Interviewer: The target is a DinB-like domain-containing protein: MEAIISSLLELLDELYVGPASNYTWVIDRFPGHGFTKAIEQIDAEQASTPTVEGGSTIAAHTEHLRWSIRVALEFFDGKMPSPDWAESWRIREVNDQEWQKLQQELLSAYEDLRKAIAQRKDWTGQQFRQGTLALIPHAAYHLGAIKQLTIATS

The starting minibinder is: SHQEELDEVLANIDKMTPKEVEEFMERLQKEIEEEYEELKASGDPDEEELEELWEVGFYLFWEMINFMHDTKAAKLNQ

Co-folded model of the target and the binder:
Amino acid sequence: MEAIISSLLELLDELYVGPASNYTWVIDRFPGHGFTKAIEQIDAEQASTPTVEGGSTIAAHTEHLRWSIRVALEFFDGKMPSPDWAESWRIREVNDQEWQKLQQELLSAYEDLRKAIAQRKDWTGQQFRQGTLALIPHAAYHLGAIKQLTIATS
Amino acid sequence: SHQEELDEVLANIDKMTPKEVEEFMERLQKEIEEEYEELKASGDPDEEELEELWEVGFYLFWEMINFMHDTKAAKLNQ
Repeated sequence: MEAIISSLLELLDELYVGPASNYTWVIDRFPGHGFTKAIEQIDAEQASTPTVEGGSTIAAHTEHLRWSIRVALEFFDGKMPSPDWAESWRIREVNDQEWQKLQQELLSAYEDLRKAIAQRKDWTGQQFRQGTLALIPHAAYHLGAIKQLTIATS
Repeated sequence: SHQEELDEVLANIDKMTPKEVEEFMERLQKEIEEEYEELKASGDPDEEELEELWEVGFYLFWEMINFMHDTKAAKLNQ
């Protein structure tokens, strides 16, 4: 179990902050940007620009990830949250201060998630294991989305 | 069980509107939360039952995340 959790954390680290080693599983080695570094390169105007009518924005994906991590952390803390699901996609546009704060809040949320996963000893329960593993493809889904949105809005 | 109820609805989801699905998921979420909190507060809760409820809650979280990807992520005005 510890080896599997270590591998999970390595993949999440790559997706959120960048690879810890010379090897990557998902992202381009050069520049090797995970989600937090990728959004650091984007200003608030670009982060607030949709590519199609009704389409999502980079800011929306960033907030959705931040929100989703914070709800998942409630489960890791042994709570049963009752979130307002529409809230995860409520942000569409951000000003400069909101964008800087959101970027910092996403990084902080990931750091807390990483710690919660690393500290957890009880992995009994198939749905909890599967749902924790789902954090990997969920991060990759949104990283892929914002990389394409970055290109389309540049 | 809550998992069985969820599975039955998902098997028939093509007969439901997106709003009906959302309302069902929200009702189920509230029922699970209430039952979990009631059992947890009982003073000597059955840990297996707590874990089962908590597991269904975590699965439901992911079902709604995925539902939001398909129905709301492309339409930020809802």

Designer: All structures here, and all verdicts on whether binding rises, falls or holds, are computed rather than measured.

Interviewer: Does the variant with binder changes Y59Q, F61T and N77E outperform the starting design?

Designer: No, it is predicted to underperform. F61, on binder helix 3, lies against the target's S68, V71, A72, F75 and W85, whereas threonine reaches only F75 and W85. Q59 still meets target Q127, and position 77 has little contact to lose. The missing ring is the likeliest cause, though it isn't isolated.

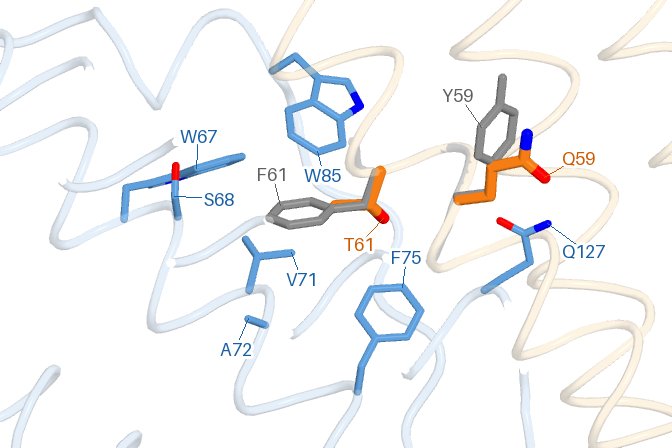
F61T and Y59Q near target W67, S68, V71, A72, F75, W85 and Q127, with old side chains gray, new ones orange and target residues blue. These views use one predicted model apiece and draw its polar contacts as dashes; only those that persist from model to model count as bonds in the text.

Interviewer: Does I32V with F61E improve binding?

Designer: No, predicted binding gets worse. V32 keeps the contact with target M80. E61 meets the target's V71, F75 and P83 but leaves S68, A72 and W85. Placing a carboxylate against such a nonpolar surface is probably costly.

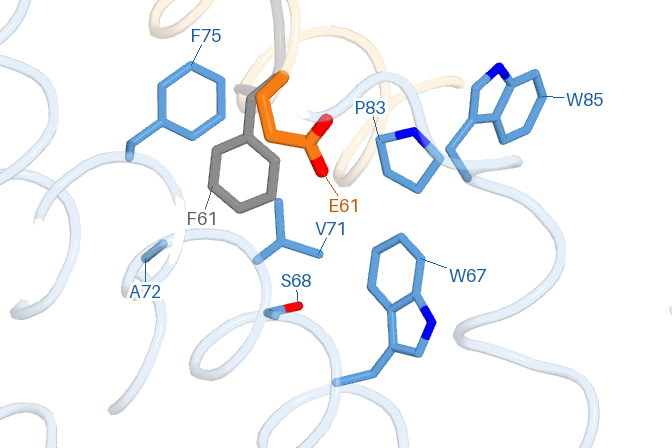
F61E among target S68, V71, A72, F75, P83 and W85.

Interviewer: I only have budget for variants that improve binding. Does I65L qualify?

Designer: It doesn't; predicted binding is flat. Leucine keeps isoleucine's contacts with target H64, W85 and H138 and adds S68, while contacts with target A72 and Y141 drop away elsewhere. Either aliphatic shape seems to fit.

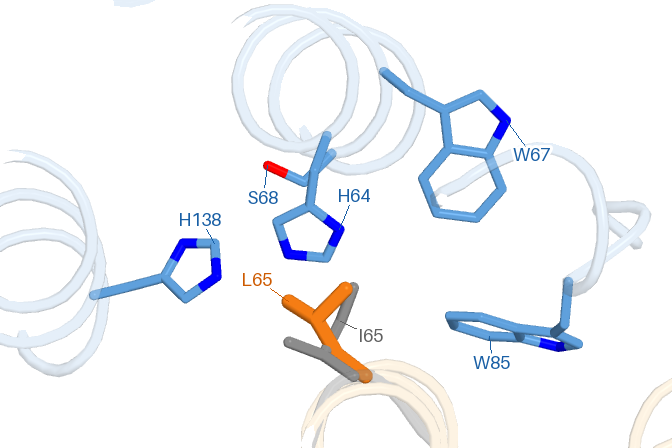
I65L beside target H64, S68, W85 and H138.

Interviewer: Is E33S with H69D neutral as far as binding goes?

Designer: Yes, neutral in the predictions, so the starting design remains the incumbent. S33 trades contact with target S82 for a hydrogen bond to the target's M80 backbone. D69 gives up histidine's hydrogen bonds to target H64, H138 and H142 and only grazes W89. Either those bonds are worth little or the changes offset each other.

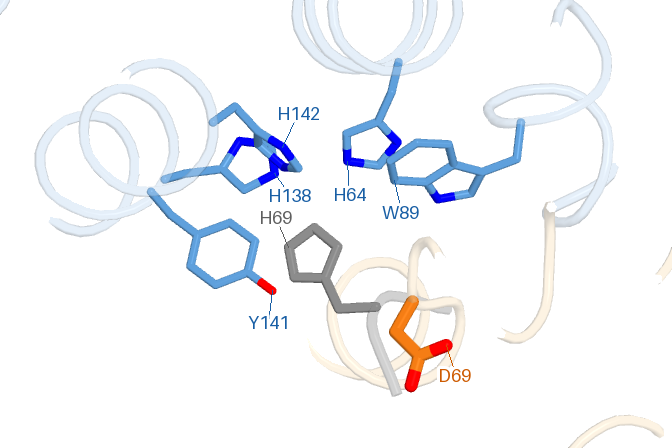
H69D with target H64, W89, H138, Y141 and H142.

Interviewer: Does the E51H and E55W variant outperform the incumbent?

Designer: No, it is expected to underperform. Binder E55 hydrogen-bonds to the backbone of target Q126, Q127 and F128, a natural role for a carboxylate facing backbone amides. Tryptophan rests in the same area without those bonds, which plausibly explains the drop. Binder position 51 loses only a glancing contact.

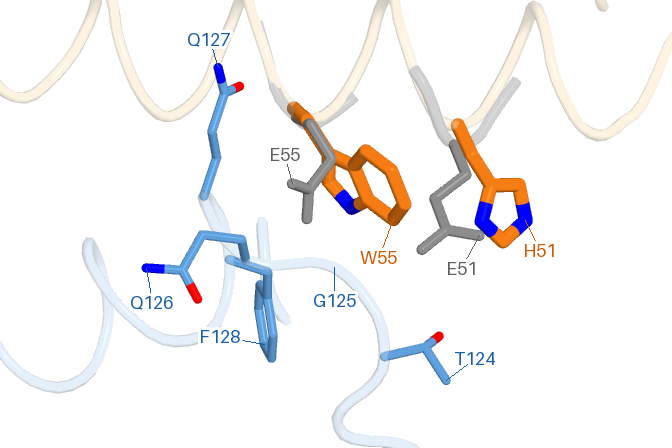
E55W and E51H beside target T124, G125, Q126, Q127 and F128.

Interviewer: Does M64G with H69D improve binding?

Designer: Yes, predicted binding improves, and both changes enter the incumbent. Glycine nearly abandons methionine's contact with target W85, and D69 again leaves the target's histidines. Binder F61 now hydrogen-bonds to W85 through its backbone and reaches target W67, while binder Q29 switches its hydrogen bond from W85 to the target's P81 backbone. Removing bulk may let W85 settle differently, but M64G isn't tested alone.

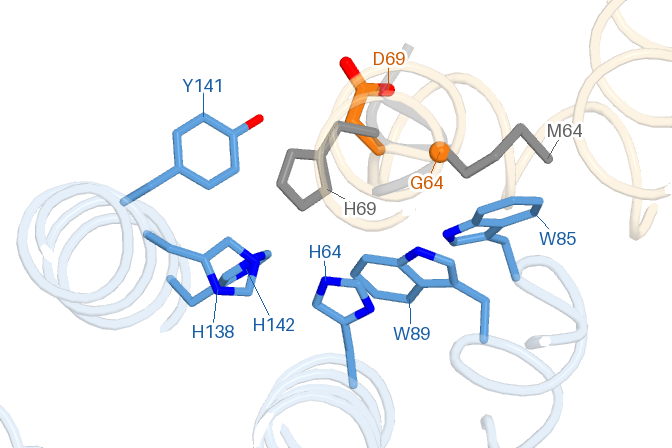
H69D and M64G with target H64, W85, W89, H138, Y141 and H142.

Interviewer: Does F61R earn a place in a budget reserved for better binding?

Designer: It doesn't; predicted binding falls sharply. Phenylalanine sits against target W67, S68, V71, A72 and F75. With arginine, the binder can't be placed reliably, so there are no new contacts to interpret. A charge presumably suits this largely hydrophobic patch poorly, as F61E also suggests.

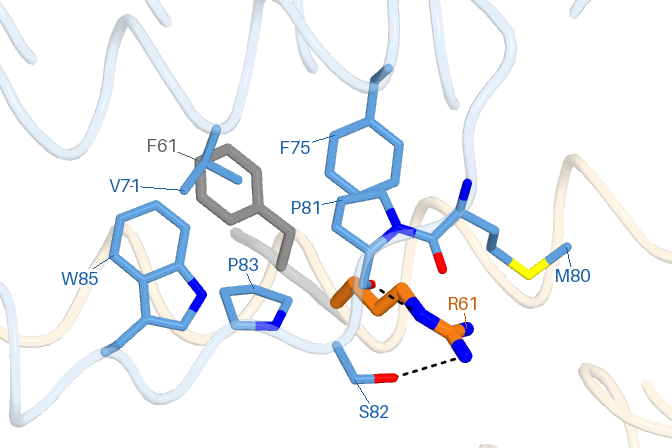
F61R near target V71, F75, M80, P83 and W85.

Interviewer: Is the combination of Q29L, D69W and Q78N neutral?

Designer: No, it is predicted to be detrimental. L29 adds contact with target M80 but cannot keep the hydrogen bond to the P81 backbone. W69 reaches target H61, W89 and Y141, hydrogen-bonding to the last, and binder position 78 stays clear of the interface. With gains alongside that loss, the contacts don't readily explain the decline.

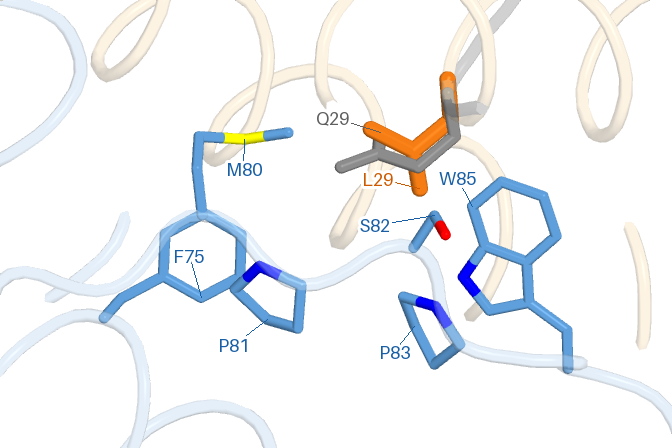
Q29L beside target M80, P81, S82, P83 and W85.

Interviewer: Does the variant with E22A and G64S outperform the incumbent?

Designer: No, it underperforms by a wide margin in the predictions. A22 removes a negative charge near target D84, and both A22 and S64 touch target W85. However, binder Q29 loses its hold on target P81 and W85, and binder E55 its bond to target F128. Even serine might crowd W85, though the changes can't be separated.

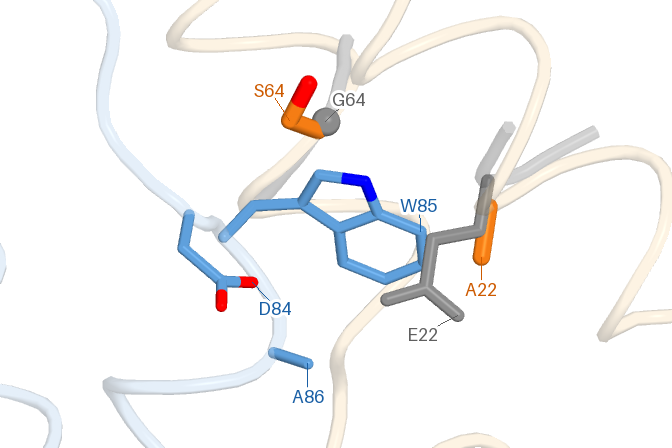
E22A and G64S around target D84, W85 and A86.

Interviewer: Does Y59K improve binding to the target?

Designer: No, it is computed to be roughly neutral. Lysine lies against target Q127 as tyrosine does, so this contact apparently needs no aromatic ring.

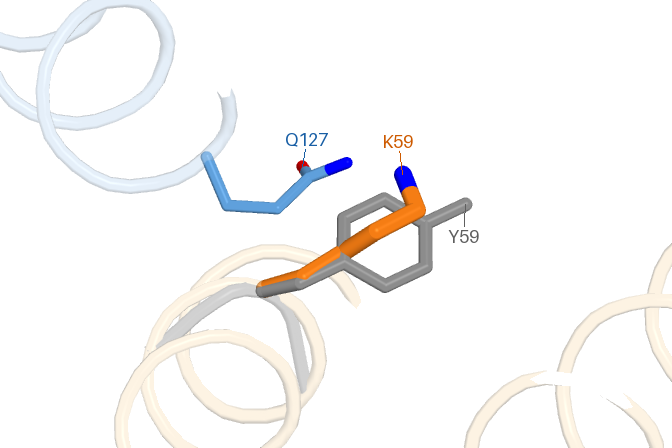
Y59K next to target Q127.

Interviewer: If I pay only for stronger binding, does Y36K with E37I and F58M qualify?

Designer: It doesn't; predicted binding drops steeply, and no trustworthy arrangement of the complex emerges. In the incumbent, Y36 hydrogen-bonds to the target's G78 backbone and touches M80, while F58 nestles against target F75, F128 and G131. Binder E37 is peripheral. Losing either aromatic side chain, or both, could be responsible.

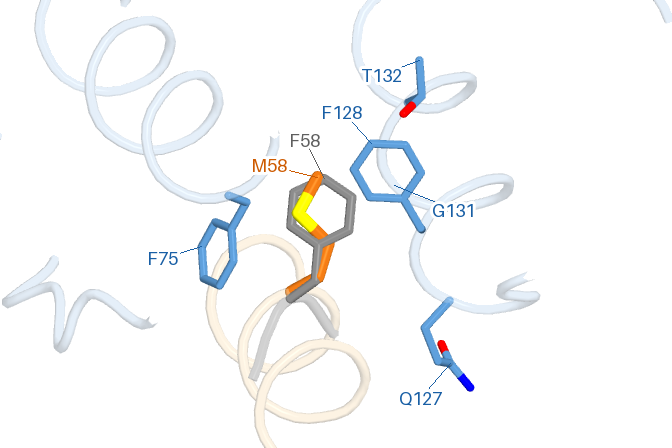
F58M among target F75, Q127, F128, G131 and T132.

Interviewer: Are E22L, E38A and W54F together neutral?

Designer: No, they are predicted to be beneficial, and this variant becomes the incumbent. F54 gives up tryptophan's hydrogen bonds to the backbone of target F75 and K79, but stays against F75, M80 and F128 and adds G78. L22 removes the negative charge near target D84, and binder position 38 makes no lasting contact. Less repulsion or a better fit of the smaller ring could account for the gain.

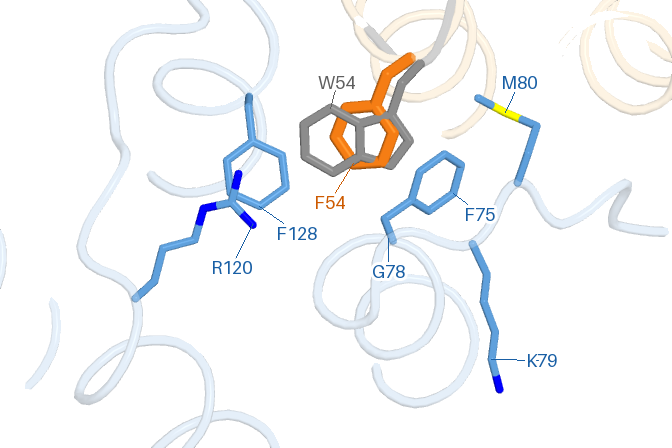
W54F with target F75, G78, K79, M80 and F128.

Interviewer: Does the Q29W, K30Y and W62S variant outperform that incumbent?

Designer: No, it is predicted to underperform badly. Binder W62 hydrogen-bonds to the target's G131 backbone and covers A134, L135 and H138, and serine keeps none of this. W29 and Y30 both meet target P83, but the bond to the P81 backbone disappears. I suspect the vacated tryptophan site most, though the added bulk may also matter.

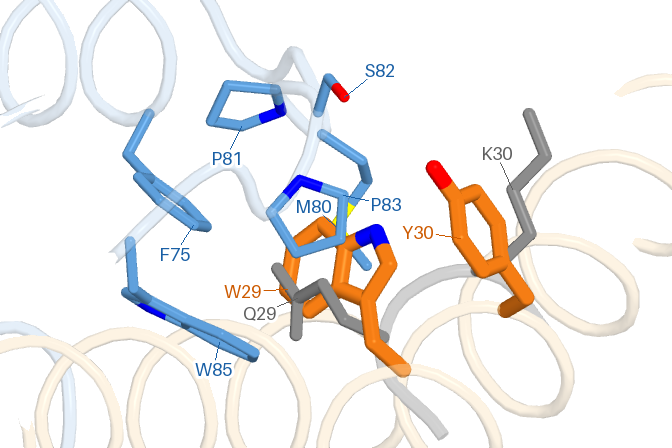
Q29W and K30Y near target F75, M80, P81, S82 and P83.

Interviewer: Does Q29V with I32Y improve binding?

Designer: No, the prediction is roughly neutral. V29 still touches target S82, P83 and W85 without bonding to P81, and Y32 takes over isoleucine's contact with target M80. The glutamine's bond looks dispensable here, perhaps offset by a new one from binder E33 to target S82.

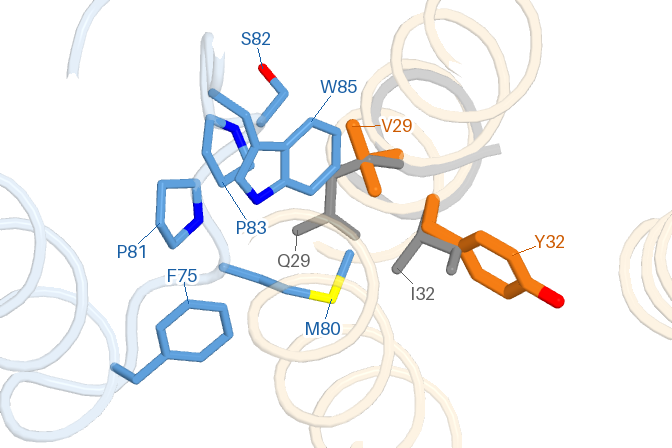
Q29V and I32Y beside target M80, P81, S82, P83 and W85.

Interviewer: Does Q29T alone qualify for my improvements-only budget?

Designer: It doesn't; modelled binding is flat. Threonine keeps target S82 and W85 but loses P83 and the P81 backbone bond. This single change is cleaner evidence that the bond isn't essential.

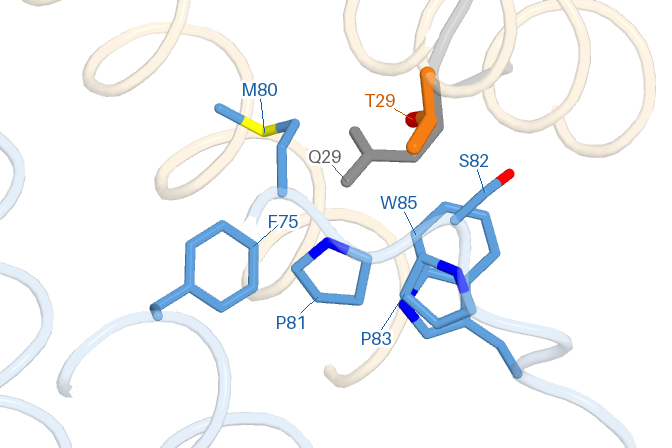
Q29T beside target P81, S82, P83 and W85.

Interviewer: Is the set of E33K, M68S and D70T neutral for binding?

Designer: Yes, it is predicted to be neutral, and the incumbent stays. K33 gains a hydrogen bond to the target's M80 backbone. S68 hydrogen-bonds to target W89 but lacks methionine's contacts with W85 and A86, and T70 loses aspartate's hold on target S56, H61 and W89. Gains and losses may cancel.

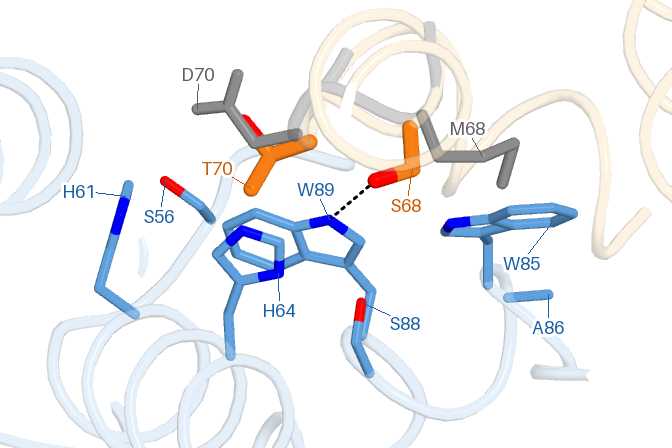
M68S and D70T with target S56, H61, W85, A86 and W89.

Interviewer: Does the E55H variant outperform the incumbent?

Designer: No, it is computed to underperform. Histidine touches target G125, Q127 and F128 but makes none of glutamate's backbone hydrogen bonds, and binder Y59 slips off Q127. As with E55W, simply occupying the site seems a poor substitute for the carboxylate.

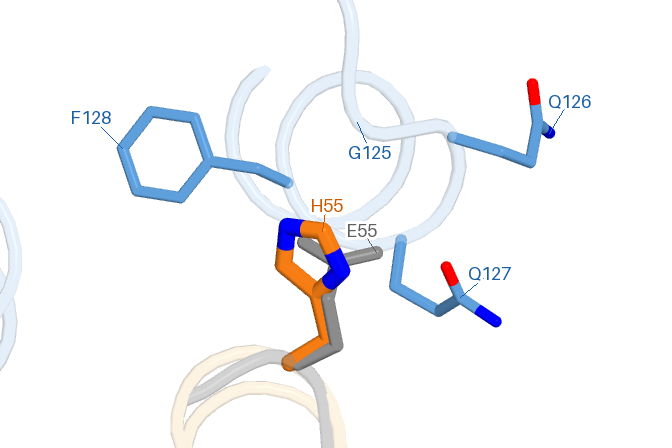
E55H beside target G125, Q126, Q127 and F128.

Interviewer: Does E33K by itself improve binding?

Designer: Yes, predicted binding improves, and the change is carried forward. Lysine, on binder helix 2, keeps the contacts with target M80 and S82 and adds a hydrogen bond to the M80 backbone, probably because its amine can donate to a carbonyl. Binder L22 also settles against target W85. The neutral variants containing E33S or E33K have that M80 bond too, so their accompanying changes may mask a benefit.

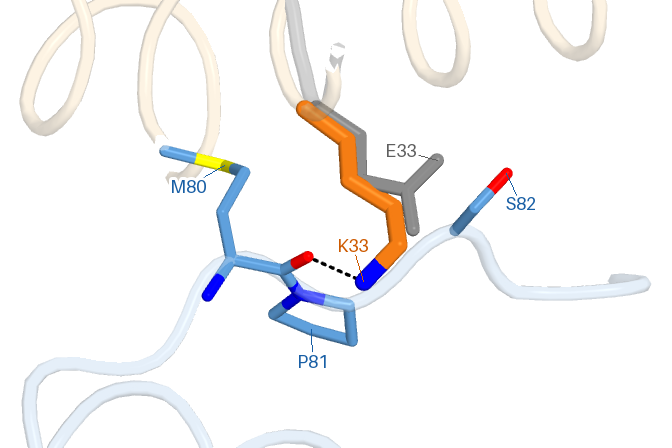
E33K alongside target M80, P81 and S82.

Interviewer: On the same budget rule, does F61Y with A74K qualify?

Designer: It doesn't; expected binding is flat. Y61 keeps a ring against target V71 and F75 and hydrogen-bonds to the S68 backbone, but loses A72. K74 reaches target G54 and R92, with no net gain for the pair. Tyrosine is probably tolerated because it preserves the aromatic contact.

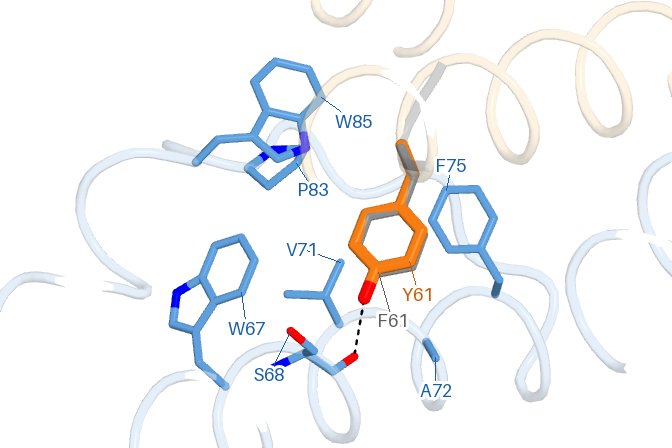
F61Y among target S68, V71, A72, F75 and W85.

Interviewer: Which design comes out best overall?

Designer: The one carrying E22L, E33K, E38A, W54F, M64G and H69D. It is predicted to bind far better than the start, with a confidently modelled interface.

Its sequence is: SHQEELDEVLANIDKMTPKEVLEFMERLQKEIKEEYEALKASGDPDEEELEELFEVGFYLFWEGINFMDDTKAAKLNQ

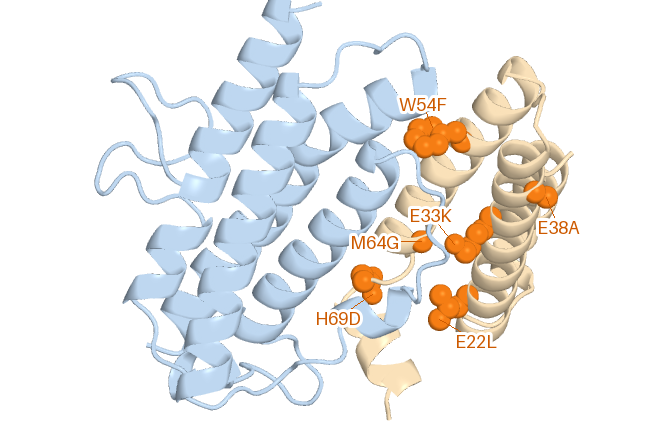
The whole final complex, with the target pale blue, the binder pale orange and side chains that differ from the start as orange spheres.

Interviewer: What does this target want from a binder?

Designer: The predictions favor an aromatic face on binder helix 3: F54 and F58 against target F75 and F128, phenylalanine or tyrosine at 61 against target V71 and F75, and W62 against target G131, A134, L135 and H138. The evidence is most direct at 61, since the others change only in combinations. The same helix is best served by glutamate at 55, bonding to the target backbone from Q126 to F128.

On binder helix 2, they favor lysine at 33 for the target's M80 backbone, with Y36 retained beside target G78. The best design also has an uncharged residue at 22 near target D84 and glycine at 64 beside target W85, though neither is isolated. Binder positions 29, 32, 59 and 65 tolerate some substitution, and histidine at 69 appears unnecessary.

They argue against a charged or small residue at binder position 61, a ring in place of E55, and combinations that strip the aromatics from 36, 58 or 62.